Nanobody recognition of a YdhG-like domain

The target was a YdhG-like domain-containing protein from Intrasporangiaceae, and the sequence shown may be one domain of it. Its binding site was a largely helical surface bordered by loops and a short stretch of strand. The structures and the effects of substitutions were all computed, not measured.

Target: MAMPKFESVAEYDAHCSVEGRAALGVIRSLTAQLVKDPEERLSYGIPTLFVGGKRIVHMAAWAEHLALYPVPPSPPDDPGLASNLEPYVKGKGTLYFPYAAGLPTAVLERVLRAHLIRAGQWPA

Starting nanobody: QVQLVESGGGSVQAGGSLRLSCAASGVTLSKSNSGWFRQAPGKQREFVAAIYSRRGYTYYADSVKGRFTITRDNAKNTMYLQMDSLKPEDTAVYYCNALVRRRSGRYSTYWGQGTQVTVSS

Numbering runs sequentially along each chain and follows no antibody scheme. In the starting model, the nanobody's CDR2 loop lay against the target helix around Ala22 and Val26, with framework residues farther along it, near target Leu30 and Gln33. CDR3 reached target Pro38 to Glu40. Every substitution was made in the nanobody, and each candidate was compared with the parent sequence, the best design up to that point.

1. N33W+Y57I gave a poorer predicted binder. In CDR1, Asn33 had only grazed target Arg28, whereas tryptophan spread over target Ala22, Gly25 and Val26. Ile57 in CDR2 kept the tyrosine's contact with target Val18. The nanobody shifted, however, and among other changes its framework lost contacts with target Leu30 and Gln33. The large indole may have gained surface at the cost of the overall fit.

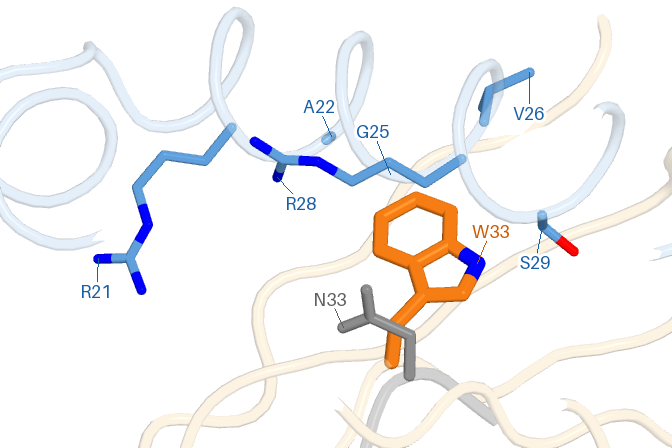
N33W near target Ala22, Gly25, Val26 and Arg28, with the old side chain gray, the new one orange and target residues blue. In every panel, a dashed line is a polar contact in that particular model; the discussion ignores those that don't recur across predictions.

2. The CDR3 pair L99D+R101L was far less likely to bind, by the model, and no reliable complex emerged. Leu99 had rested against target Arg28 and Ala32, while Arg101 had touched target Val9 and hydrogen-bonded to the Glu40 backbone. Burying aspartate in place of leucine could be costly, but this candidate could not separate the two changes.

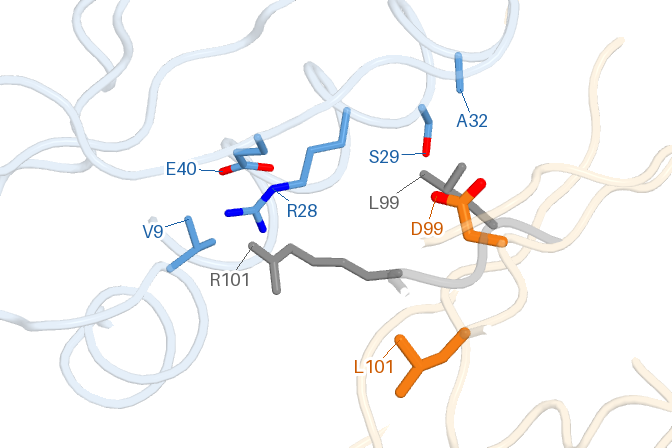
L99D+R101L laid onto the parent's pose, near target Val9, Arg28, Ala32 and Glu40.

3. Y59M+L99Q was a much poorer predicted binder, with no dependable placement on the target. In CDR2, Tyr59 had lain against target Val26 and Leu103 and hydrogen-bonded to the Leu103 backbone. Methionine offered neither ring nor hydroxyl, and glutamine put a polar amide beside target Ala32. Either could have disturbed the fit.

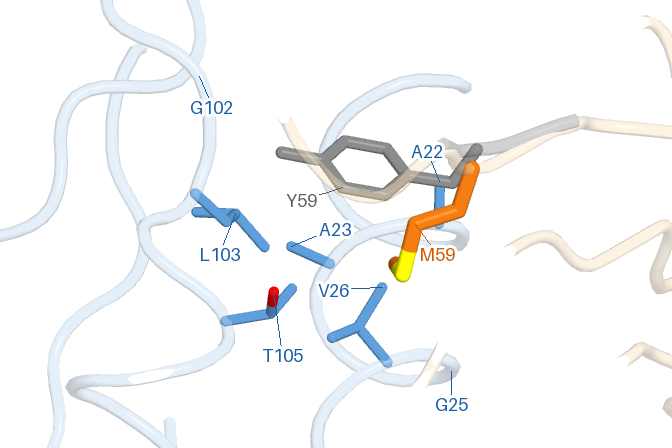
Y59M laid onto the parent's pose, near target Ala22, Val26 and Leu103.

4. With R55D+L99V, the model judged binding more likely. Arg55 in CDR2 had made no lasting contact, but aspartate touched target Val18 and formed a salt bridge with target Arg21. The smaller Val99 kept target Ala32 and let go of Arg28. Nanobody Tyr59 lost its backbone hydrogen bond but gained contact with target Ala22. The new charge pairing was a plausible source of the gain, though it was not tested alone. This candidate became the parent sequence.

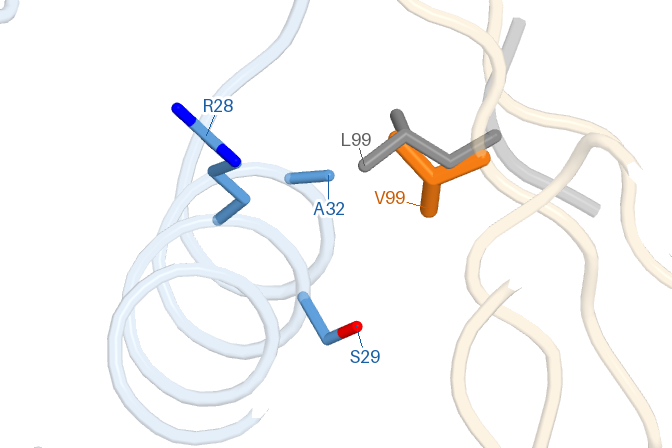
L99V beside target Arg28, Ser29 and Ala32.

5. Y52N+V99I left predicted binding about the same. Tyr52 in CDR2 had covered target Ala22, Gly25 and Val26, and asparagine traded this cover for a hydrogen bond to the target Arg21 backbone. Ile99 kept target Ala32 and added Ser29. The changes may have offset each other, or each may have mattered little. The parent sequence was retained.

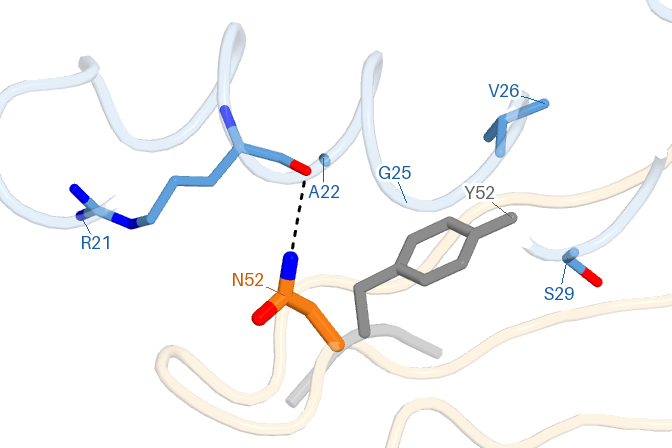
Y52N near target Arg21, Ala22, Gly25 and Val26.

6. Y59E+Y107F made binding far less likely in the model, which could not place the nanobody with confidence. Glutamate brought a charge to the nonpolar patch of target Ala22, Val26 and Leu103. In CDR3, Tyr107 had lain against target Arg28, Pro38 and Glu40 and hydrogen-bonded to Glu40. Phenylalanine kept the ring but lacked the hydroxyl that could donate such a bond. Both changes were plausible liabilities.

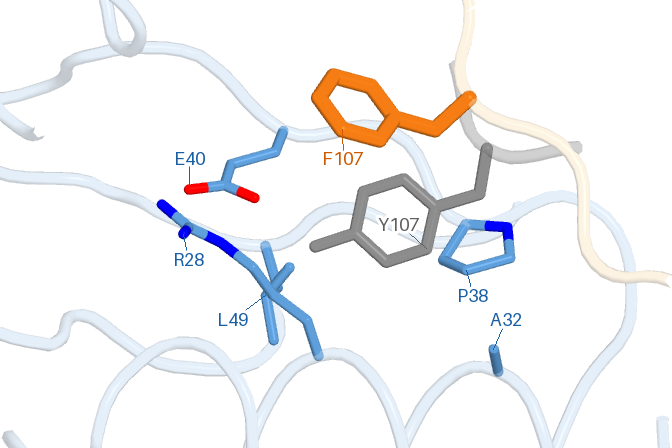
Y107F laid onto the parent's pose, near target Arg28, Pro38 and Glu40.

7. The CDR2 pair D55W+Y57L produced a far poorer predicted binder, whose position was uncertain. Tryptophan could not reproduce the salt bridge from Asp55 to target Arg21. Leucine replaced the broad ring of Tyr57, which in the parent sequence spanned target Val18, Glu19 and Ala22. Charge pairing and shape at this end of the helix had thus changed together.

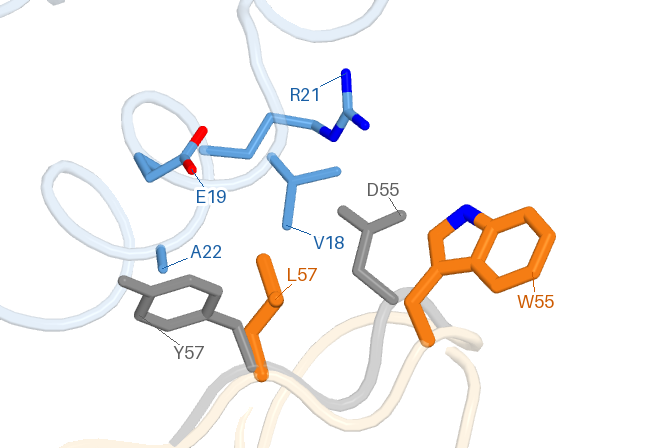
D55W+Y57L laid onto the parent's pose, near target Val18, Glu19, Arg21 and Ala22.

8. Y57L+Y59F was also much less likely to bind, by the model, and gave no trustworthy complex. These tyrosines had together covered the target from Val18 to Val26 and across to Leu103. Both replacements were hydrophobic, so nonpolar character alone seemed insufficient, although neither change could be singled out.

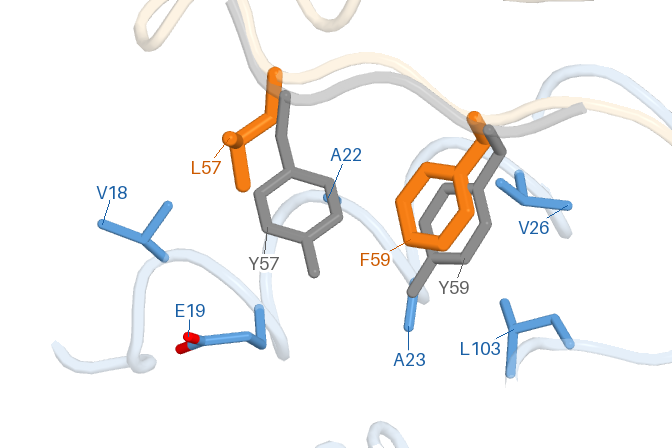
Y57L+Y59F near target Val18, Glu19, Ala22, Val26 and Leu103.

9. For R106H+Y107G in CDR3, the prediction was a much poorer binder with no settled orientation. Arg106 had touched target Glu39, and histidine was shorter and mostly uncharged. Glycine removed the whole ring that had met target Arg28, Pro38 and Glu40. Its flexibility might also have loosened the backbone hydrogen bond from position 107 to target Pro38.

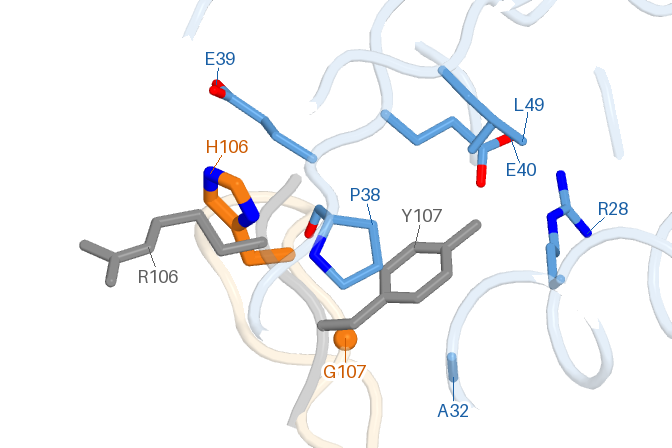
R106H+Y107G laid onto the parent's pose, near target Arg28, Pro38, Glu39 and Glu40.

10. Y59M alone gave a far poorer predicted binder, again without a reliable complex. Here the loss could be assigned to one position. A flexible methionine apparently could not stand in for tyrosine against target Ala22, Val26 and Leu103. The same substitution might therefore have accounted for candidate 3, whatever glutamine did at position 99.

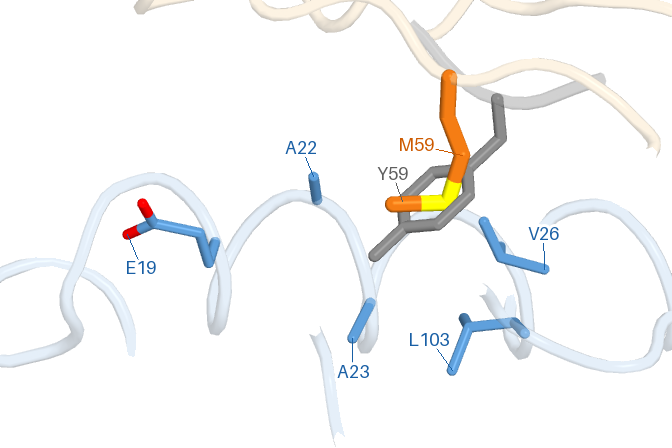
Y59M near target Ala22, Val26 and Leu103.

11. By the model, V99G+G105R was far less likely to bind, and its placement was unresolved. Glycine removed the side chain that had touched target Ala32. Gly105 in CDR3 had shared a backbone hydrogen bond with target Glu40, and arginine added bulk at this close approach. Which change mattered more was unclear.

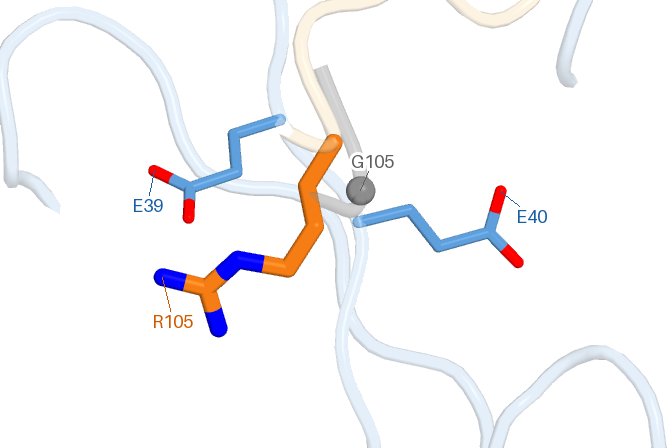
G105R laid onto the parent's pose, beside target Glu39 and Glu40.

12. R101L alone gave a far better predicted binder. Arg101 had formed salt bridges with target Asp13 and Glu40, but it also sat close to the like-charged target Arg28. Leucine kept contact with target Val9 and Glu40 and now lay against Arg28, while nanobody Tyr107 gained target Thr31 and Glu39. Relief of repulsion, together with nonpolar contact, probably outweighed the lost salt bridges. In hindsight this pointed to L99D as the problem in candidate 2, although the background differed. R101L was carried into the parent sequence.

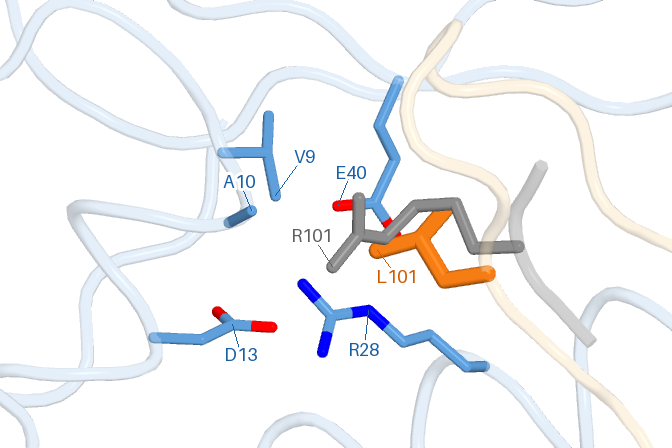
R101L among target Val9, Asp13, Arg28 and Glu40.

13. Y52M+V100T was more likely to bind, by the model, and became the parent sequence. Methionine covered the same target Ala22, Gly25 and Val26 as tyrosine, without its hydrogen bond to the Val26 backbone. Position 100 in CDR3 made no lasting contact before or after, and nanobody Leu101 lost touch with target Arg28. The contacts did not explain the gain, though a flexible side chain may have suited this shallow surface.

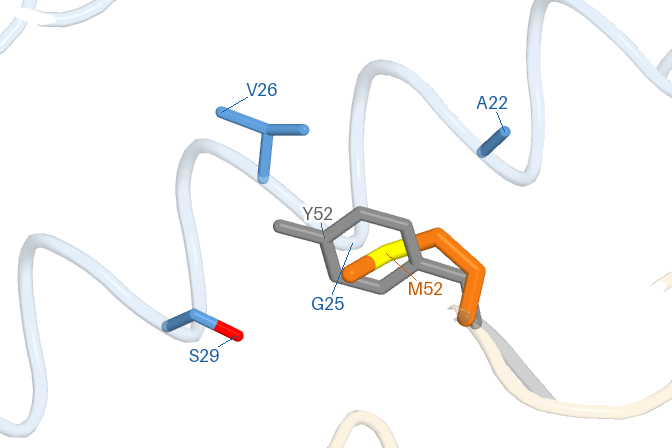
Y52M over target Ala22, Gly25, Val26 and Ser29.

14. S104R+Y107H yielded a much poorer predicted binder. Position 104 in CDR3 only brushed target Glu40 with either side chain. His107 preserved the hydrogen bonds to target Pro38 and Glu40, but the smaller ring lost close packing with target Thr31, Glu39 and Glu40. Nanobody Val99 also parted from target Ala32. This suggested that hydrogen bonds at position 107 were not enough without the tyrosine's wider coverage.

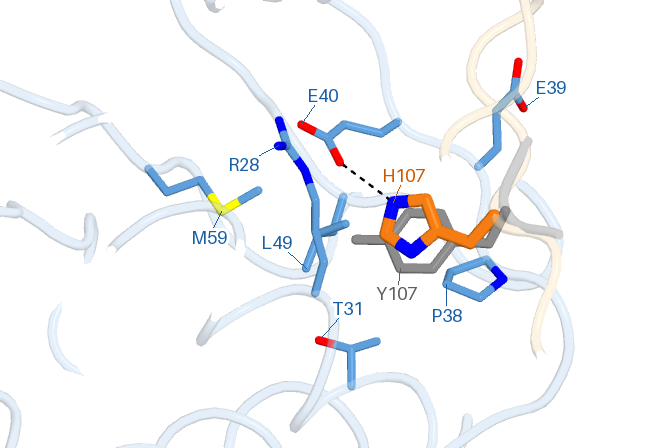
Y107H near target Arg28, Thr31, Pro38, Glu39 and Glu40.

15. The model rated N33D+G105R less likely to bind. Asn33 had touched target Gly25. Aspartate instead formed a salt bridge with target Arg21, while nanobody Asp55 lost its own, so one pairing merely replaced another. Arg105 kept the backbone hydrogen bond and lay against target Glu40 and Arg41, where like charges may have repelled. Arginine could thus be accommodated at position 105, which cast some suspicion on V99G in candidate 11.

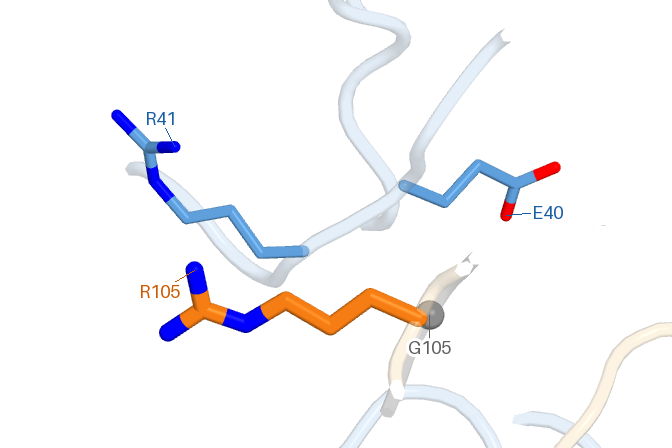
G105R beside target Glu40 and Arg41.

16. N33F+Y57G was a far poorer predicted binder. Phe33 extended the asparagine's contact with target Gly25 to Val26 and Ser29, but nanobody Met52 lost target Gly25 and Val99 lost target Ala32. Gly57 gave up the tyrosine's cover of target Val18, Glu19 and Ala22, only skimming Val18. As in candidate 1, a large ring at position 33 came with the removal of Tyr57, so their costs remained entangled.

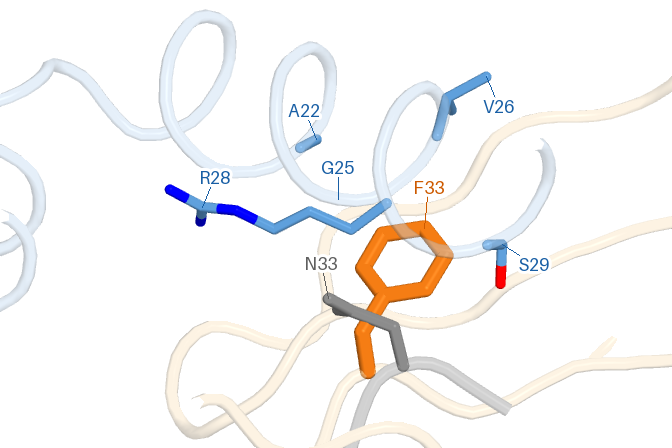
N33F near target Gly25, Val26 and Ser29.

17. M52Y+D55T gave a poorer predicted binder. Tyrosine covered the same target residues as methionine and regained the hydrogen bond to the target Val26 backbone. Thr55 still touched target Val18 but could not form the salt bridge with Arg21. The result was consistent with a preference for Asp55, Met52 or both, and the parent sequence was retained.

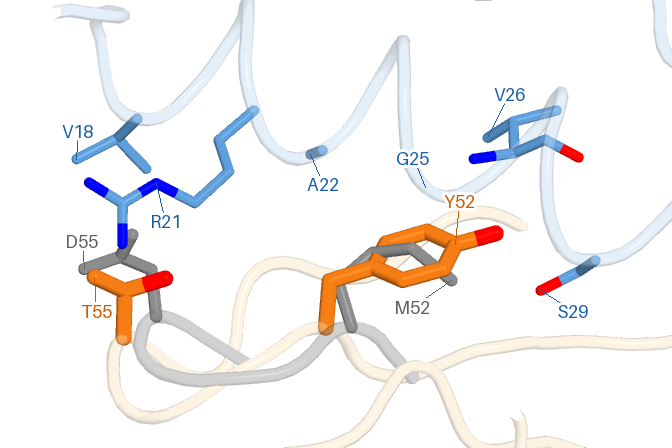
M52Y+D55T near target Val18, Arg21, Ala22, Gly25 and Val26.

The best design overall was candidate 13, carrying Y52M+R55D+L99V+V100T+R101L. It was a far better predicted binder than the starting nanobody, and its interface was modelled with confidence.

Final nanobody: QVQLVESGGGSVQAGGSLRLSCAASGVTLSKSNSGWFRQAPGKQREFVAAIMSRDGYTYYADSVKGRFTITRDNAKNTMYLQMDSLKPEDTAVYYCNAVTLRRSGRYSTYWGQGTQVTVSS

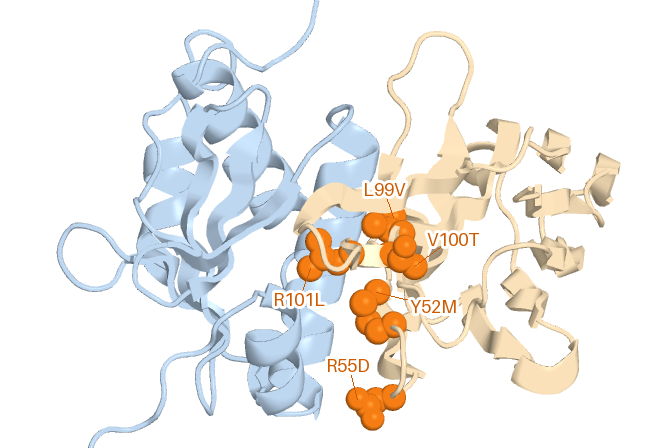
The whole final complex, with the target pale blue, the nanobody pale orange and side chains that differ from the start shown as orange spheres.

Along the target helix, the predictions favored tyrosine at nanobody position 59, against target Ala22, Val26 and Leu103. Tyr57, methionine at 52 and an aspartate at 55 facing target Arg21 were also favored, on evidence from paired substitutions only. Nanobody framework residues Phe37, Phe47 and Trp111 completed this face around target Leu30, Gln33 and Thr105, but were never varied.

In CDR3, the predictions favored a branched nonpolar residue at 99 against target Ala32, and leucine over arginine at 101 beside target Val9, Arg28 and Glu40. They also favored keeping Gly105 and Tyr107, whose backbones paired with target Glu40 and Pro38 while the tyrosine ring covered the surrounding surface.

The changes to avoid, by the model, were positive charge close to target Arg28 and replacement of nanobody Tyr59. Less certainly, the same held for replacing Tyr57 or Tyr107, placing a large ring at 33, putting a polar residue or glycine at 99, and bringing positive charge near target Arg41. An added contact or salt bridge did not by itself make a better predicted binder, and its value appeared to depend on the neighboring charges and on what it displaced.